# Nanobody design against the Fimbrin-2 CH domain

Target, the calponin-homology (CH) domain of Arabidopsis thaliana Fimbrin-2: LPPEKILLRWMNFQLRKTEYKKTVTNFSSDVKDAEAYTNLLNVLAPEHKNPSHLAVKSSFERAKLVLEHADKMGCRRYLTAKDIVEGSPNLNLAFVAHIFQHRN

Starting nanobody, numbered sequentially: QVQLVESGGGLVQPGGSLRLSCAASGFTFSNYWMYWVRQPPGKGLEWVSGISPLGSVTIYADSVEGRFTIIRDNDKKMVYLQMTSLKTEDTAVYYCAKGGWGEDLTRSDYEGQGTQVTVSS

Predicted starting complex, target first:
């Protein structure tokens, strides 16, 4: 299996445990709003999730919180909040691969 | 034992500036949202501002946005509130608060003595 397909299957398996209703089909447009990442990290490290009633005002702010969450769970960040919201495919793929390797 | 010690309050004229400090101990500081809340005379506690554990996101009550800045220093375990363009309605005792994990954006039970800010002509 291609590595990207393996990571998409794994990410969607984790997301099915949440209220996130969409299927992630790529590591660019489908991750730009940081909502998939938010739900993924809430499943993987619920001890670091942010308060539920804290209204995040933008995708950029949500991406910043995602990167804080990843940092708290011991995953080194390889991308910026800008890289997430711009949908940089290789950088987002590398980020997901890093999370996968840290958890497996 | 969680301890939060506020300081830096005082008497200031409208339009003036103050910087409040909060020294934190007794918990893993970088794991928690930190908040400022205030109690105006004769009123209950009001939420003022919050900052994420690593400082990348800040939030403000509408009444202070653009005038107040929350800052944290995780190495020194300090939270600050830089206040500018102060108004008489900002008069209050200011407390810092430790946020909880998970679902609550609520005030922590570990409030200190607070620091008085009085904005008066």
């Amino acid at each position: 299996l291609p590595p990207e397909k393996i990571l998409l299957r794994w990410m969607n398996f984790q997301l099915r445990k949440t209220e996130y209703k969409k299927t992630v089909t790529n590591f660019s447009s489908d991750v730009k709003d940081a909502e998939a990442y938010t739900n993924l990290l809430n499943v993987l490290a619920p001890e670091h999730k942010n308060p539920s009633h804290l209204a995040v005002k933008s995708s950029f702010e949500r991406a910043k919180l995602v990167l804080e969450h990843a940092d708290k769970m011991g995953c080194r960040r390889y991308l910026t909040a800008k890289d997430i919201v711009e949908g940089s495919p290789n950088l987002n793929l590398a980020f997901v691969a890093h999370i996968f390797q840290h958890r497996n | 034992q969680v301890q939060l010690v506020e300081s830096g309050g005082g008497l200031v004229q409208p339009g003036g500036s103050l910087r409040l400090s909060c020294a934190a101990s007794g918990f893993t500081f970088s794991n928690y949202w930190m908040y400022w809340v205030r109690q105006p005379p004769g009123k209950g506690l009001e939420w003022v501002s919050g900052i994420s554990p690593l400082g990348s996101v800040t939030i403000y009550a509408d009444s202070v946005e653009g005038r107040f800045t929350i800052i944290r220093d995780n190495d020194k375990k300090m939270v600050y509130l830089q206040m500018t363009s102060l108004k008489t309605e900002d008069t209050a005792v200011y407390y810092c608060a430790k946020g909880g994990w998970g679902e609550d954006l609520t005030r922590s039970d570990y409030e200190g003595q607070g620091t008085q800010v009085t904005v008066s002509s």

All structures and binding effects here are computed predictions, not experimental measurements.

## Binder W33 and the neighbouring loops

If W to E at position 33 and L to I at position 105 are engineered into the binder, the target is predicted to find it a far looser partner. Binder W33 hydrogen-bonds to target N50 and rests against P51, L54 and L65, while binder L105 meets target H53 and L54. The variant cannot be placed reliably. A charge facing that nonpolar patch is plausibly costly, but neither edit is tested alone. The starting design remains the template.

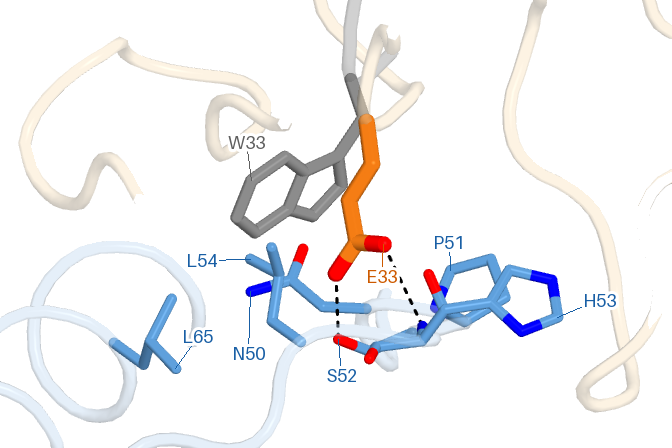
W to E at position 33 near target N50, P51, L54 and L65, with the old side chain gray, the new one orange and target residues blue. In every panel, a dashed line is a polar contact in that particular model; the text follows the consensus of the predictions, so the two can differ.

Once it carries L to Q at position 54, I to M at position 59 and L to I at position 105, the binder is expected to bind more loosely. In the template, binder L54 lies along target E68, D71 and K72, and binder I59 and L105 both touch target L54. With no dependable structure for the variant, the responsible edit is unclear, and all are dropped.

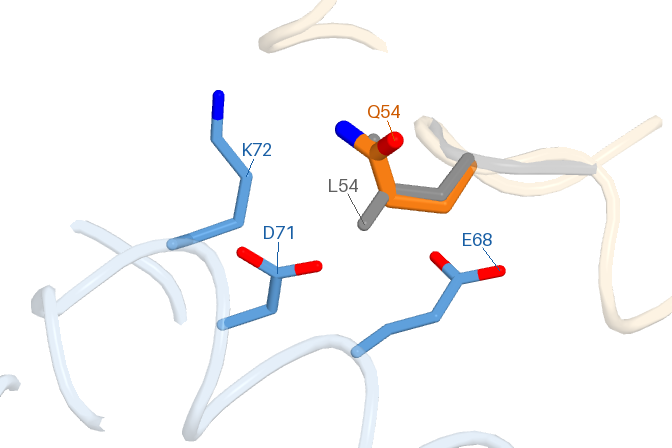
L to Q at position 54, overlaid on the earlier pose beside target E68, D71 and K72.

The trial combining P to S at position 53, W to E at position 101 and G to S at position 102 is predicted to bind more tightly than the template. Binder P53 only grazes target E68, whereas S53 hydrogen-bonds to it through the backbone and also bonds to target K72. Serine has the backbone NH that proline lacks, which may help, though no edit is isolated.

Binder E101 gives up the tryptophan's contact with target H48, and neither it nor S102 has a steady partner here. Elsewhere, binder E103 gains a hydrogen bond to target S52, and binder N31 loses its bond to target K72. All three edits enter the template.

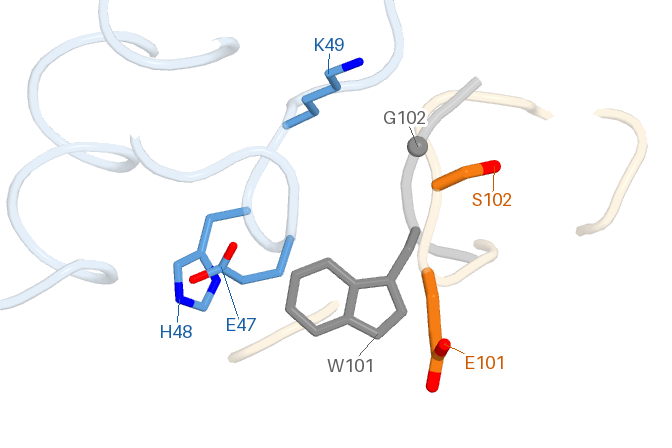
W to E at position 101 and G to S at position 102, near target E47, H48 and K49.

## The target helix around E68

S to R at position 56 greatly impairs predicted binding. Binder S56 nestles against target K64 and E68, hydrogen-bonding to E68 through both backbone and side chain. Arginine yields no trustworthy pose, suggesting that a complementary charge cannot replace a short, well-placed hydroxyl. Serine stays.

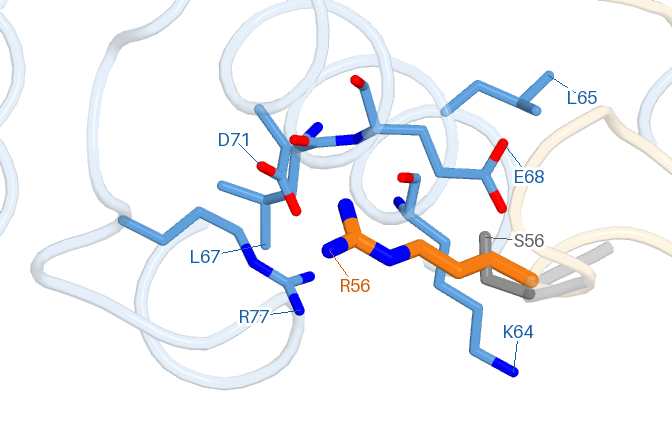
S to R at position 56, overlaid on the earlier pose near target K64, L67, E68 and D71.

In terms of computed binding, L to I at position 54 is a large step backward. Binder L54 leans on target E68 and D71 while its backbone bonds to E68. Isoleucine branches closer to the backbone and may distort this turn, although the variant's placement is too uncertain to tell. Leucine stays.

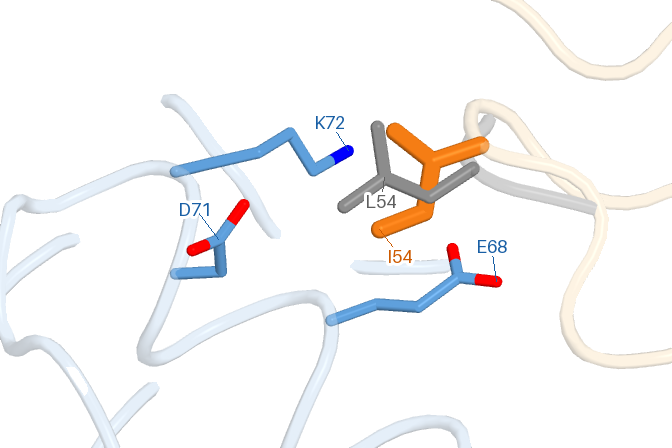
L to I at position 54, with target E68, D71 and K72.

With S to Y at position 53, S to W at position 56 and E to V at position 103, the target is expected to find the binder a looser partner. Binder Y53 reaches the backbone of target K49 but loses serine's hydrogen bond to K72, which binder S30 and N31 now engage. Binder W56 spreads over target L67, E68 and D71 without the hydroxyl bond to E68, and binder V103 lets go of target P51, S52 and H53. The added aromatic surface apparently fails to repay these losses, and the template stands.

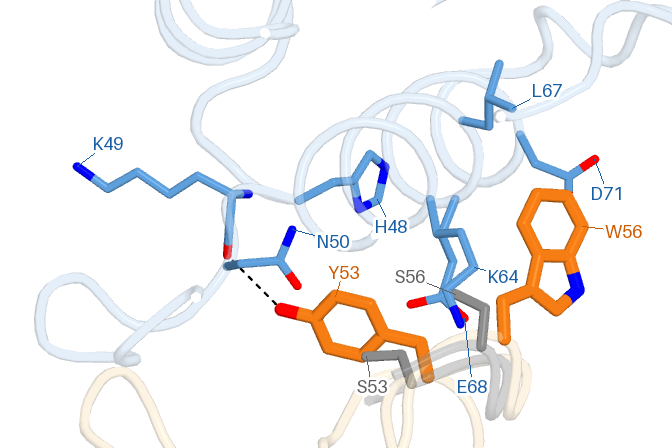
S to W at position 56 and S to Y at position 53, near target K49, L67, E68 and D71.

## The target loop around P51 and H53

Once W to F at position 33, S to A at position 53 and E to G at position 103 are made, the binder is predicted to hold the target more loosely. Each edit removes a side-chain hydrogen bond, to target N50, K72 and S52 respectively. Much of the packing survives and binder D62 gains a salt bridge to target K57, so the missing polar groups are a reasonable suspect. None of the edits is kept.

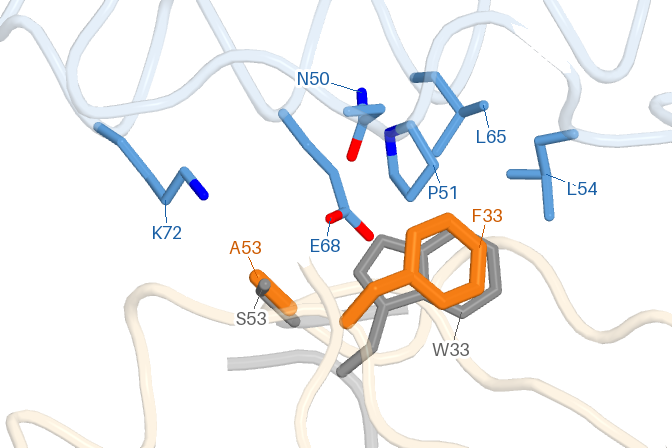
W to F at position 33 and S to A at position 53, with target N50, P51, E68 and K72.

The trial of E to K at position 103 gives tighter modelled binding than the template. Binder E103 touches target P51 and hydrogen-bonds to S52 and H53, whereas lysine simply lies against target H53. These sparser contacts do not explain the gain. K103 joins the template.

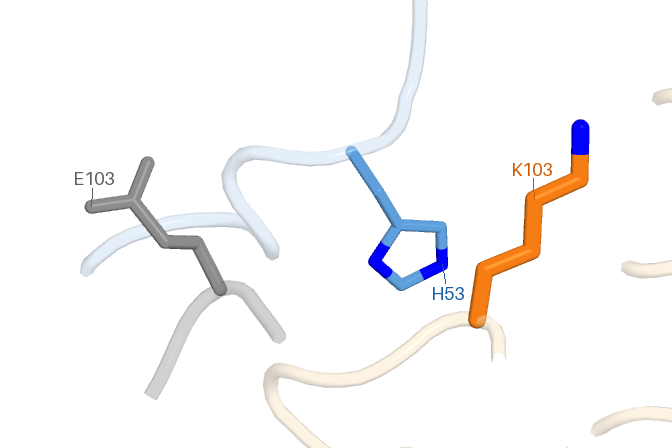
E to K at position 103 beside target H53, with the old binder overlaid on the new pose.

Together, N to E at position 31, G to K at position 100 and K to Q at position 103 severely impair predicted binding. In the template, binder N31 skims target H48 and K72, binder G100 skims target P51 and H53, and binder K103 rests on that same histidine. The variant finds no convincing placement, leaving the cause unresolved, and is set aside.

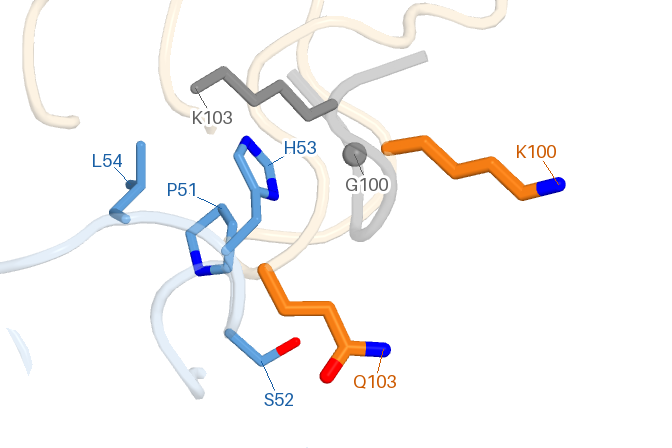
K to Q at position 103 and G to K at position 100, overlaid on the earlier pose near target P51, S52, H53 and L54.

For computed binding, G to R at position 100 is neither a gain nor a loss. Glycine's faint contact with target P51 and H53 gives way to a hydrogen bond from arginine to the backbone of target E47. Such a bond may be worth little when water competes for it. The template keeps glycine.

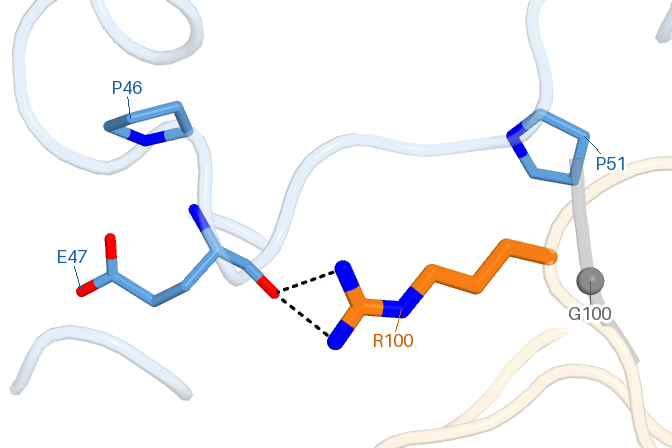
G to R at position 100, with target P46, E47 and P51.

If D to T at position 104 is introduced, the target is predicted to find the binder an essentially unchanged partner. Neither residue holds a lasting contact with the target, which fits the result, although binder Y35 now settles against target L54. The edit is not carried forward.

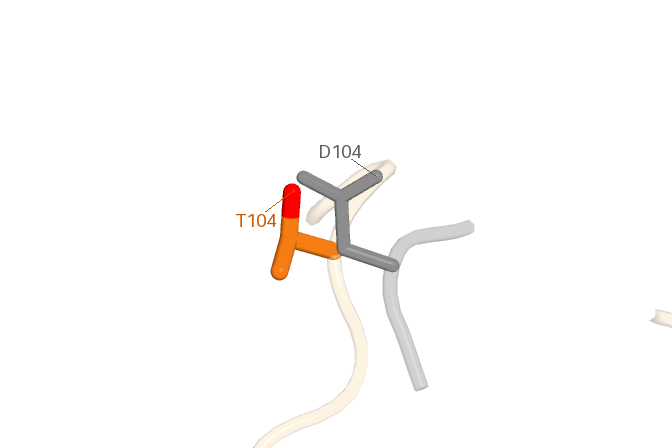
D to T at position 104, with no target residue close enough to draw.

Once it has Y to I at position 35 and G to R at position 100, the binder is expected to bind more tightly. Binder Y35 brushes target P51, H53 and L54, while I35 has no steady partner. Binder R100, like glycine, only skims target P51 and H53. Since arginine alone is neutral, the gain seems to need I35, by itself or with R100, though the contacts do not show why. Both edits enter the template.

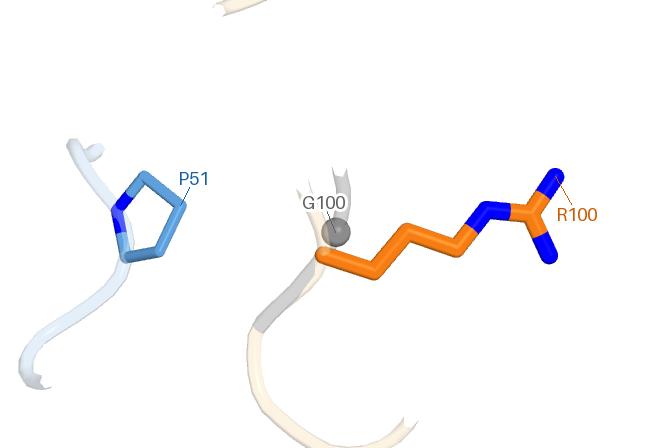
G to R at position 100, beside target P51.

The trial of R to K at position 100 is predicted to be about level with the template. Lysine replaces arginine's light touch on target P51 and H53 with a backbone hydrogen bond to H53. Either long, positive side chain appears acceptable here, and arginine stays.

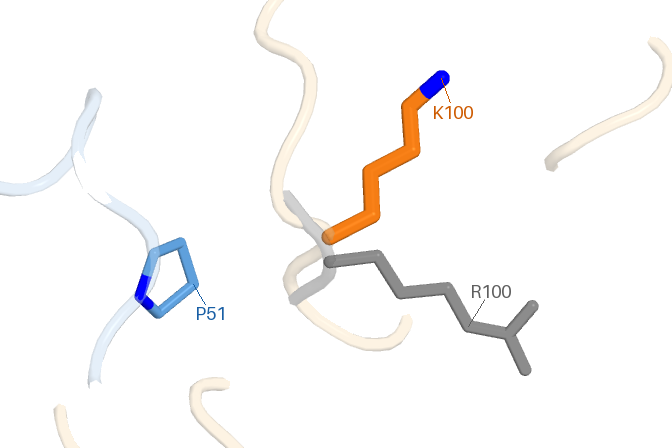
R to K at position 100, beside target P51.

W to F at position 33, on its own, impairs modelled binding. Phenylalanine still covers target P51 and L54 but loses the contact with L65 and the hydrogen bond to N50. This suggests that the site uses tryptophan's larger ring and its NH donor. W33 stays.

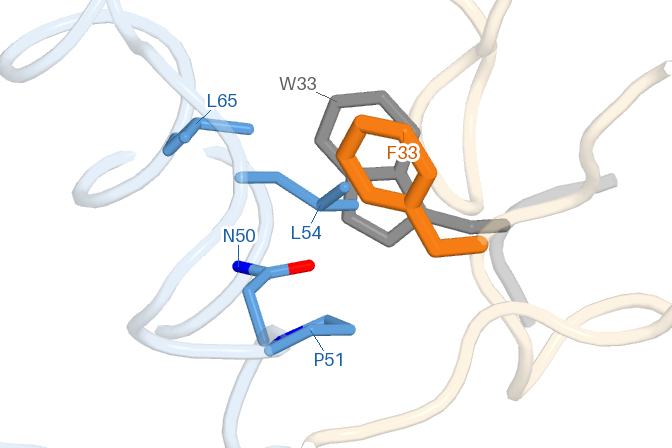
W to F at position 33, with target N50, P51, L54 and L65.

## The binder turn facing target D71 and K72

In predicted binding, the combination of I to W at position 35, L to Q at position 54 and G to K at position 55 is a large step backward. Binder W35 adds packing against target P51, H53 and L54, and binder Q54 adds a hydrogen bond to target D71. However, binder K55 loses glycine's backbone bond to target E68, and binder S53 stops resting on target K72 while gaining a bond to E68. Glycine may permit a turn that lysine resists, but the edits are not separated. None is kept.

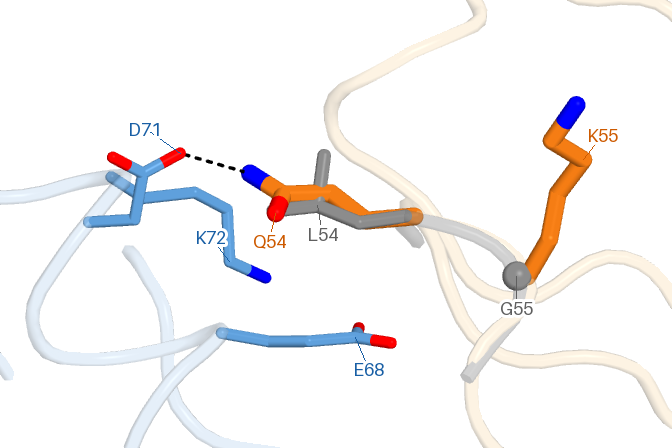
L to Q at position 54 and G to K at position 55, with target E68, D71 and K72.

With S to Y at position 53 and L to Y at position 54, the target is expected to find the binder a looser partner. Binder Y53 again trades the hydrogen bond to target K72 for one to the K49 backbone, as binder S30 and N31 take up K72. Binder Y54 keeps leucine's contacts and also reaches target K72. The rings may be too bulky for this turn, though the contacts alone do not account for the loss. The template stands.

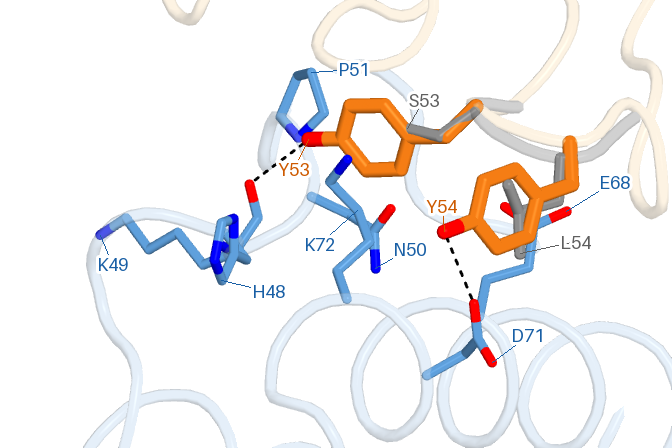
S to Y at position 53 and L to Y at position 54, near target K49, E68, D71 and K72.

## The whole interface

The best design carries I35, S53, R100, E101, S102 and K103. It is predicted to bind far better than the start, with a confidently modelled interface.

Final sequence: QVQLVESGGGLVQPGGSLRLSCAASGFTFSNYWMIWVRQPPGKGLEWVSGISSLGSVTIYADSVEGRFTIIRDNDKKMVYLQMTSLKTEDTAVYYCAKGRESKDLTRSDYEGQGTQVTVSS

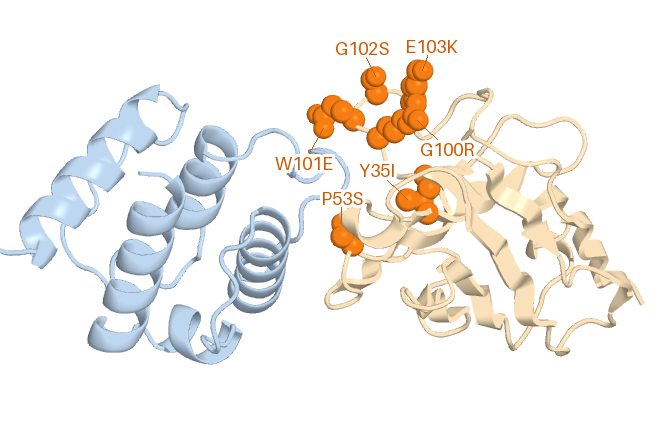
The final complex, with the target pale blue, the binder pale orange and side chains that differ from the start as orange spheres.

The predictions favor a compact binder turn, S52 through S56, that surrounds target E68 with backbone and hydroxyl hydrogen bonds. It does best with small serines at 53 and 56, leucine at 54 and glycine at 55. Nearby, they favor tryptophan at binder position 33, which bonds to target N50 while covering P51, L54 and L65. Binder W47 and I59 add nonpolar contact with target L54, and binder V57 lies against target E61, K64 and L65.

In the final model, binder E101 engages target P51, S52 and H53, although it has no steady contact when first introduced. Lysine is favored over glutamate at binder position 103, as is isoleucine at 35 paired with arginine or lysine at 100. The predictions argue against replacing W33, putting isoleucine at 54, or crowding the turn with aromatic or long charged side chains, even when these add contacts.